# Antibody Fv design review: host cell division inhibitor Icd-like protein

This site on the host cell division inhibitor Icd-like protein from Enterobacterales poses a mixed chemical problem. Its strands and loops set leucines and prolines beside arginines, so a binder must cover nonpolar surface while accommodating positive charge and polar backbone. The structures discussed here are models, and every effect on binding is a prediction, not a measurement.

Target sequence: MSDHTTPLTGRNSLTPNKFTWRFLAVSRSDRNAKPCRMSVEAPTECEARQVLAPHFILSLAARLPVQEATHA

Starting Fv: VH: EVQLLESGGGLVQPGGSLRLSCAASGFSLSTNDMSWVRQAPGKGLEWVSAIFVELGLTYYADSVKGRFTISRDNSKNTLYLQMNSLRAEDTAVYYCVKYSASGSEYFQFAYDSWGRGTTVTVSS VL: QSVLTQPPSVSEAPGQRVTIACSGSSSNFDDYDVSWYQQLPGKAPTLLIYYNSYRASGVSDRFSGSKSGTSASLAISGLQSEDEADYYCAAEGDDPTDIVFGGGTKVTVL

Co-folded model of the target and the binder:
Amino acid sequence: MSDHTTPLTGRNSLTPNKFTWRFLAVSRSDRNAKPCRMSVEAPTECEARQVLAPHFILSLAARLPVQEATHA
Amino acid sequence: EVQLLESGGGLVQPGGSLRLSCAASGFSLSTNDMSWVRQAPGKGLEWVSAIFVELGLTYYADSVKGRFTISRDNSKNTLYLQMNSLRAEDTAVYYCVKYSASGSEYFQFAYDSWGRGTTVTVSS
Amino acid sequence: QSVLTQPPSVSEAPGQRVTIACSGSSSNFDDYDVSWYQQLPGKAPTLLIYYNSYRASGVSDRFSGSKSGTSASLAISGLQSEDEADYYCAAEGDDPTDIVFGGGTKVTVL
Repeated sequence: MSDHTTPLTGRNSLTPNKFTWRFLAVSRSDRNAKPCRMSVEAPTECEARQVLAPHFILSLAARLPVQEATHA
Repeated sequence: EVQLLESGGGLVQPGGSLRLSCAASGFSLSTNDMSWVRQAPGKGLEWVSAIFVELGLTYYADSVKGRFTISRDNSKNTLYLQMNSLRAEDTAVYYCVKYSASGSEYFQFAYDSWGRGTTVTVSS
Repeated sequence: QSVLTQPPSVSEAPGQRVTIACSGSSSNFDDYDVSWYQQLPGKAPTLLIYYNSYRASGVSDRFSGSKSGTSASLAISGLQSEDEADYYCAAEGDDPTDIVFGGGTKVTVL
């Protein structure tokens, strides 16, 4: 169910300090490919980048609140 | 405080060239993405070009591709737009703009700082 | 997005509320985040709203943004004479390195 480890925070833990990190991403194997938008939920930019950086060159495009699931 | 100051605009004949400069302060061009946006007289805003530092790539609107070159000099913290083969339709106020970056709790891919603009007039 | 459509102008009396629609042409407009810019006469644009509904630093809470489906909206409540300006919506283009602006909406305070 929750296979992902929830990070512990040093603050009161009343509000999560995760973000949605959005990147412009270009494949490392095809620099002529069109950039695409990619999103990762993580506590820090560094952790978000670790998810994508093996395959992509990244440009930070947003740091956003984590979205609660809503059916729009 | 972020400030952007454009210069280098002026009157030029069709086919001519100009180089616009944008002196930046309050942040580093070495770690921040930038664009040029222009506005023809009485018209709306039009994106012209962008430089993405971490991608190491530059992008251009189709209307200027091959004629304009965006660049930067990090030692002077200055962004440039070299405009060659100018046409009457390039007449506009040119704004230097900064993309939002990780300096606030939330941000998105938007232009959070604008220069005052520099006017380019291409006329016979 | 390739085109963002805004009404060319809106007018209201002081103290009233105006809304400005911004419609995307793409079927996946819901995936794009909208920003709004104010351009006072003779001035450079300034950022009002980012991520559909978040106000930029220093922006009055009289300004609010929303987005639903293929449409985004900027609302100005308590309209004041200093709100007379052109307002632009913006979103990423078909290439996410591009920013596409709407055509702009002139707000007139009667």

Numbering is sequential along each chain. Antibody residues are marked heavy or light, and unmarked residues belong to the target. Each mutant is made from, and compared with, the best design so far.

1. Heavy L55→M + light Y51→E. The leucine lies against V26, I57, L58 and S59, and the tyrosine against L64 and P65. Predicted binding is greatly reduced, and the starting design stays. The mutant cannot be placed reliably on the target. A charge facing nonpolar residues is a plausible cost, though methionine may also fit poorly.

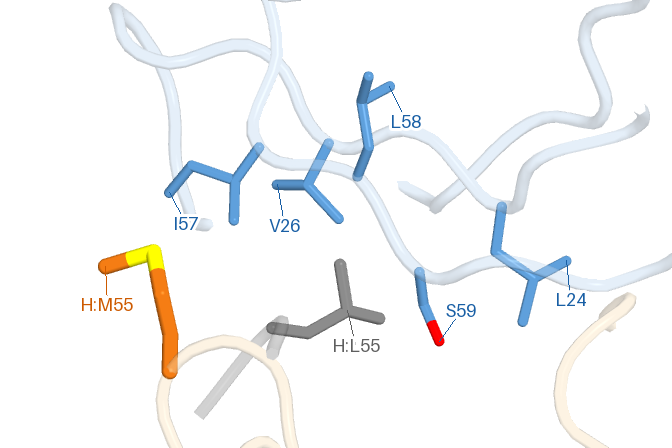
Heavy L55→M overlaid on the earlier pose near V26, I57, L58 and S59, with the old side chain gray, the new one orange and the target blue. Here and below, any dashes link polar atoms that lie close in one sampled model; the text follows the consensus of the predictions, so the two can differ.

2. Heavy Y59→L + heavy F107→Q. The tyrosine rests on P35, while the phenylalanine covers L60, A62 and R63 and pairs its backbone with that of R63. The mutant ranks worse and is dropped. Leucine finds no lasting contact, glutamine only grazes A61 through L64, and backbone hydrogen bonds from heavy E105 and F109 disappear. The phenylalanine ring may help seat CDR-H3 along the strand.

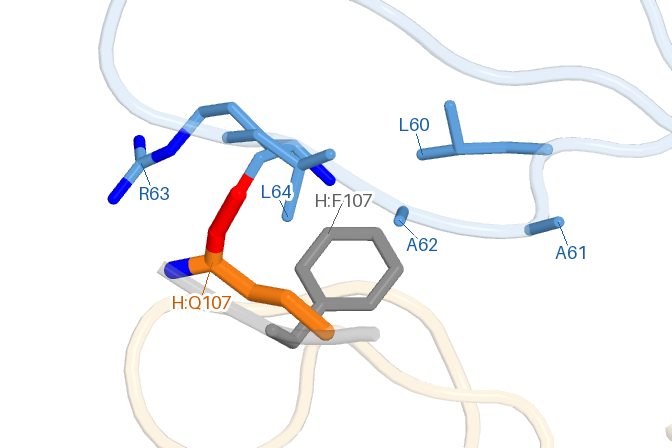
Heavy F107→Q beside L60 through L64.

3. Heavy A101→S + heavy S104→D. The alanine has no consistent target contact, and the serine makes a backbone hydrogen bond to R63. Predicted affinity increases, and both edits carry forward. Aspartate keeps that bond, while heavy S101 remains unengaged. Negative charge near R63 may help, but the contacts do not explain the gain.

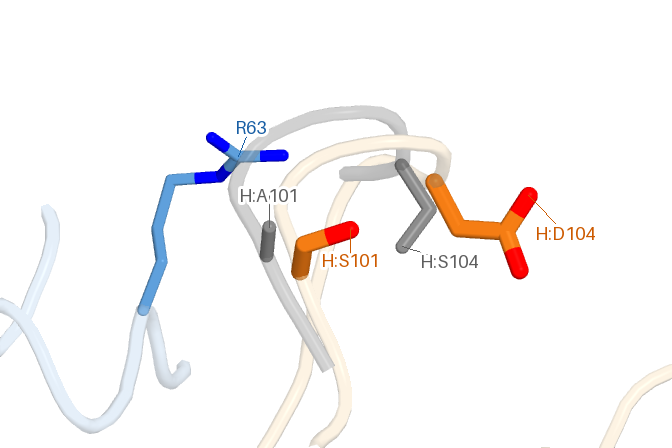
Heavy S104→D and heavy A101→S with R63.

4. Heavy F52→E + light D33→E. The phenylalanine sits on L24, and the aspartate forms a salt bridge with R22. This is a far poorer predicted binder, so neither edit stays. Heavy E52 still meets L24 and adds a hydrogen bond to S59, and the salt bridge survives. However, heavy L55 loses V26 and heavy F109 loses L24. The new polar contact probably cannot repay placing a carboxylate against leucine.

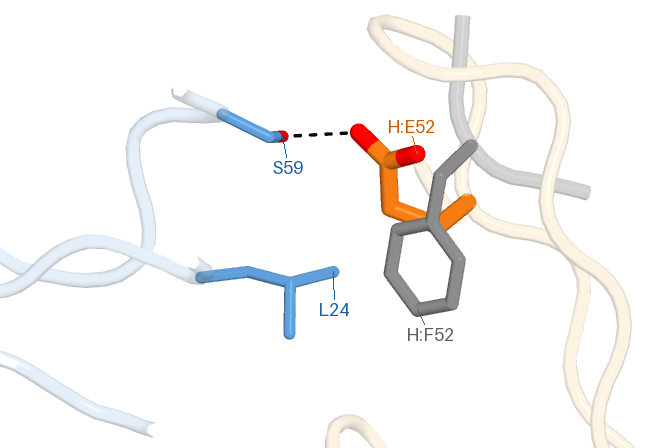
Heavy F52→E with L24 and S59.

5. Heavy F52→L + heavy F107→Y. The first ring contacts L24, and the second spans L60 through R63. The modelled interface deteriorates, and the pair is discarded. Tyrosine preserves the contacts at its position, but leucine hardly reaches L24. Hydrogen bonds from heavy D33 to S59 and light Y51 to Q67 are lost. Thinner coverage of L24 is a likely cause, although the added hydroxyl could contribute.

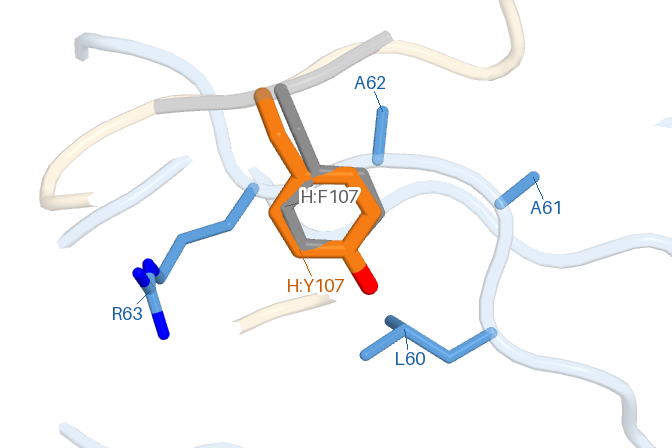
Heavy F107→Y alongside L60 through R63.

6. Heavy L57→V + light Y54→R. The leucine brushes V26, and the tyrosine lies on P65. Predicted affinity decreases, so both edits are left behind. Neither replacement holds a target contact. Aromatic rings stack well on proline, which suggests that uncovering P65 is part of the cost.

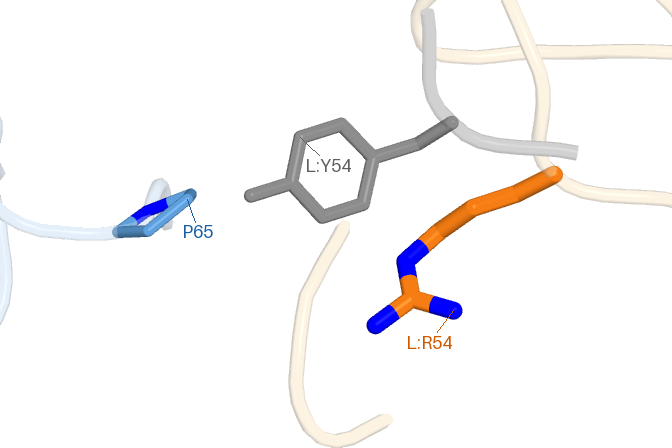
Light Y54→R with P65.

7. Heavy S102→P + light Y32→S. The serine skims R63, and the tyrosine leans on R37. The mutant ranks worse and is set aside. Proline gains contact with L60, while light S32 scarcely meets R37. Either the missing ring or a more constrained CDR-H3 backbone could outweigh the added packing.

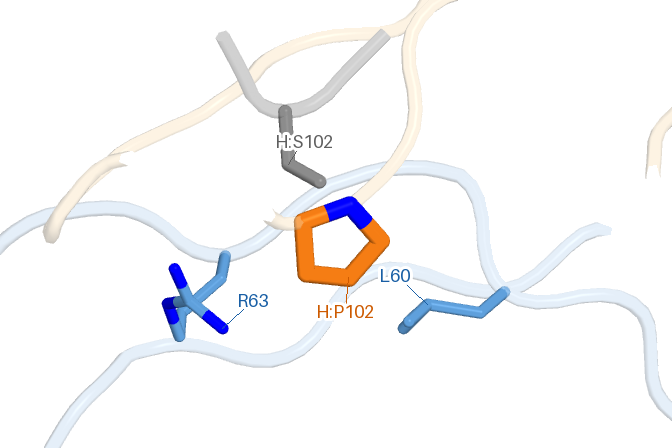
Heavy S102→P near L60 and R63.

8. Heavy Y59→K + heavy D104→N. The tyrosine covers P35, and the aspartate has a backbone hydrogen bond to R63. Predicted binding is reduced, and neither edit is kept. Asparagine retains the bond, but lysine lets go of P35 and heavy D33 loses its bond to S59. As in mutant 2, removing the ring from P35 may hurt, and so may losing negative charge near R63.

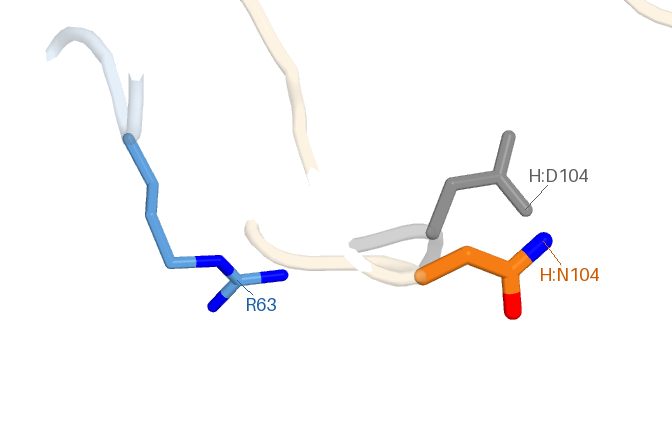
Heavy D104→N with R63.

9. Heavy L55→Y + light D95→M. The leucine nestles among V26, I57, L58 and S59, while the aspartate now has only slight contact with K34. Predicted affinity decreases sharply, and the mutant is dropped. No dependable pose emerges. Together with mutant 1, this suggests that the patch prefers leucine's shape, although each mutant carries another edit.

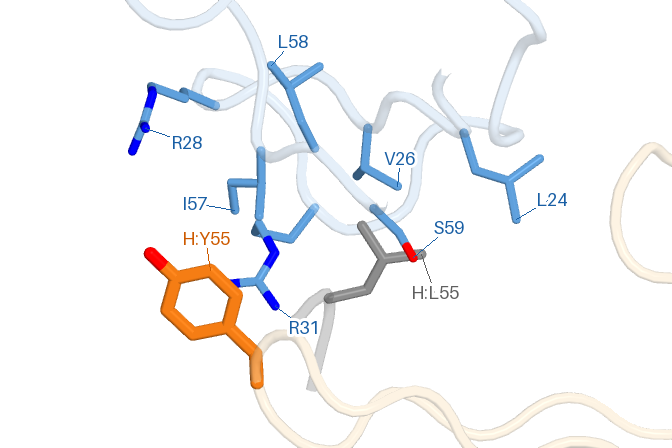
Heavy L55→Y overlaid on the earlier pose, with L24, V26, R28, R31 and I57 through S59.

10. Heavy Q108→S + light T97→V. The glutamine grazes A61, A62 and L64, and the threonine contacts P35. The modelled interface improves, and both edits are adopted. The new residues have the same partners, while light Y51 loses its hydrogen bond to Q67. The contacts offer no clear explanation, but valine may suit the nonpolar proline, or serine may ease crowding.

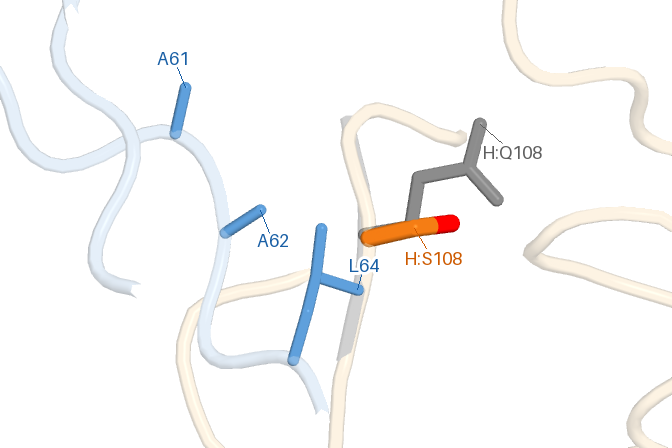
Heavy Q108→S near A61, A62 and L64.

11. Heavy E105→P + heavy A110→T. The glutamate rests against P16 and makes a backbone hydrogen bond to R63, whereas the alanine has no stable target partner. The mutant is a better predicted binder and becomes the best design so far. Proline keeps the glutamate's contacts, threonine stays unengaged, and heavy D104 loses its bond to R63. The gain may come from a loop held closer to its bound shape, which the contacts cannot establish.

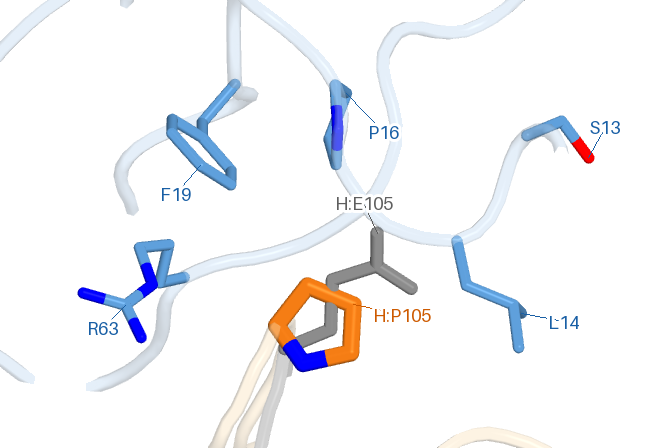
Heavy E105→P with S13, L14, P16, F19 and R63.

12. Heavy L57→Y + heavy S108→R. The leucine lightly touches V26, as the serine does A61, A62 and L64. The mutant ranks far worse and goes no further. Tyrosine reaches P35 and arginine pairs its backbone with A61, but the antibody shifts. Heavy Y59 leaves P35, and hydrogen bonds from heavy D33 to S59 and heavy P105 to R63 break. The added bulk probably displaces established contacts.

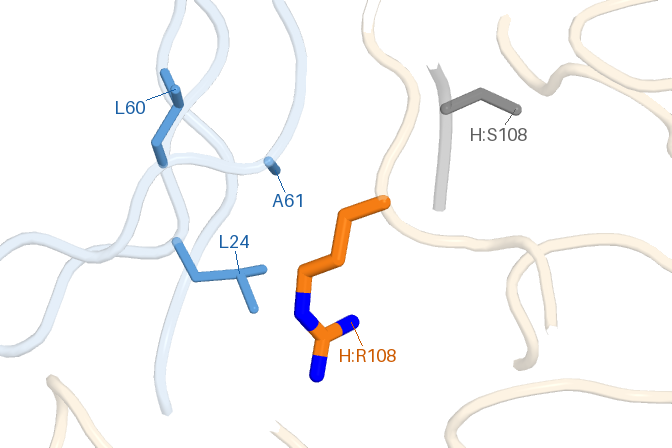
Heavy S108→R near L24, L60 and A61, with the earlier binder overlaid on the new pose.

13. Heavy L55→G + heavy F107→L. The leucine covers V26 and I57 through S59, while the phenylalanine engages L60, A62 and R63. Predicted binding is much reduced, and both edits are rejected. In an altered pose, glycine only brushes I57 and the new leucine only brushes A62. Backbone pairing with R63 and the salt bridge from heavy E54 to R49 are among the losses. Shrinking these side chains likely removes the packing that positions both loops.

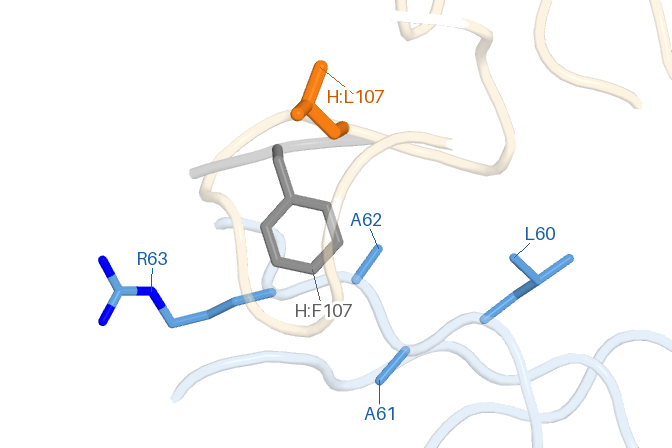
Heavy F107→L beside L60 through R63.

14. Heavy L57→K + light V97→T. The leucine skims V26, and the valine sits on P35. Predicted binding is essentially unchanged, so the best design so far stands. Lysine hydrogen-bonds to N32 and the backbone of R31, and threonine keeps P35. The new bonds may merely replace bonds to water, or the edits may offset each other.

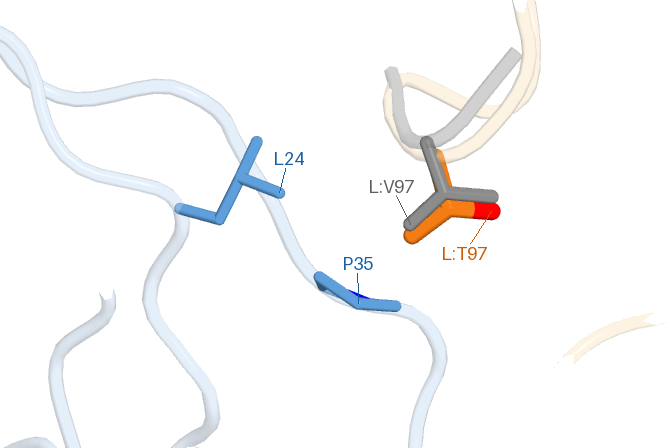
Light V97→T with L24 and P35.

15. Heavy G103→A + heavy D104→E. The glycine makes a backbone hydrogen bond to R63, which the aspartate only grazes. Predicted affinity decreases, and the edits are not retained. Glutamate forms a salt bridge with R63, but alanine loses the glycine's bond. Glycine may permit a backbone turn that is worth more than the added ion pair.

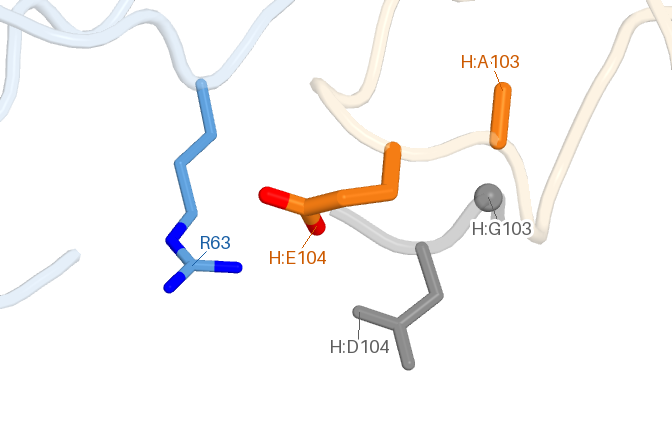
Heavy D104→E and heavy G103→A with R63, the earlier binder overlaid on the new pose.

The best design overall is mutant 11, which ranks far better than the start and has a confidently modelled interface. It carries heavy A101→S + heavy S104→D + heavy E105→P + heavy Q108→S + heavy A110→T + light T97→V.

Final Fv: VH: EVQLLESGGGLVQPGGSLRLSCAASGFSLSTNDMSWVRQAPGKGLEWVSAIFVELGLTYYADSVKGRFTISRDNSKNTLYLQMNSLRAEDTAVYYCVKYSSSGDPYFSFTYDSWGRGTTVTVSS VL: QSVLTQPPSVSEAPGQRVTIACSGSSSNFDDYDVSWYQQLPGKAPTLLIYYNSYRASGVSDRFSGSKSGTSASLAISGLQSEDEADYYCAAEGDDPVDIVFGGGTKVTVL

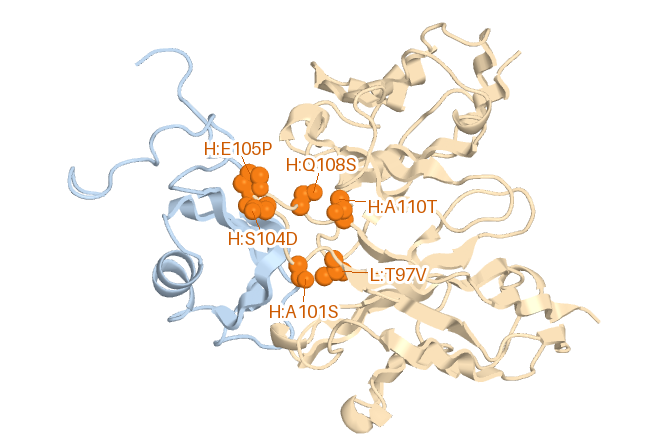
The final complex, with the target pale blue, the binder pale orange and side chains that differ from the start as orange spheres.

The predictions favor a binder that preserves its nonpolar contacts: heavy L55 against V26 and I57 through S59, heavy F52 and F109 on L24, and heavy F107 along L60, A62 and R63. Tyrosines suit the target's prolines, with heavy Y59 on P35 and heavy Y106, light Y51 and light Y54 around P65. The favored pose also pairs the CDR-H3 backbone with A61 and R63, bonds heavy D33 to S59, and matches acids to arginines: heavy E54 to R49, light D33 to R22 and light E92 to R37.

Around these contacts, the predictions favor glycine, aspartate and proline at heavy 103 through 105 and a small residue at heavy 108. They disfavor charge on the nonpolar patches, smaller replacements for the aromatic rings, and extra bulk or polar bonds gained at the expense of existing contacts. Because every mutant pairs its edits, each single-position preference remains an inference.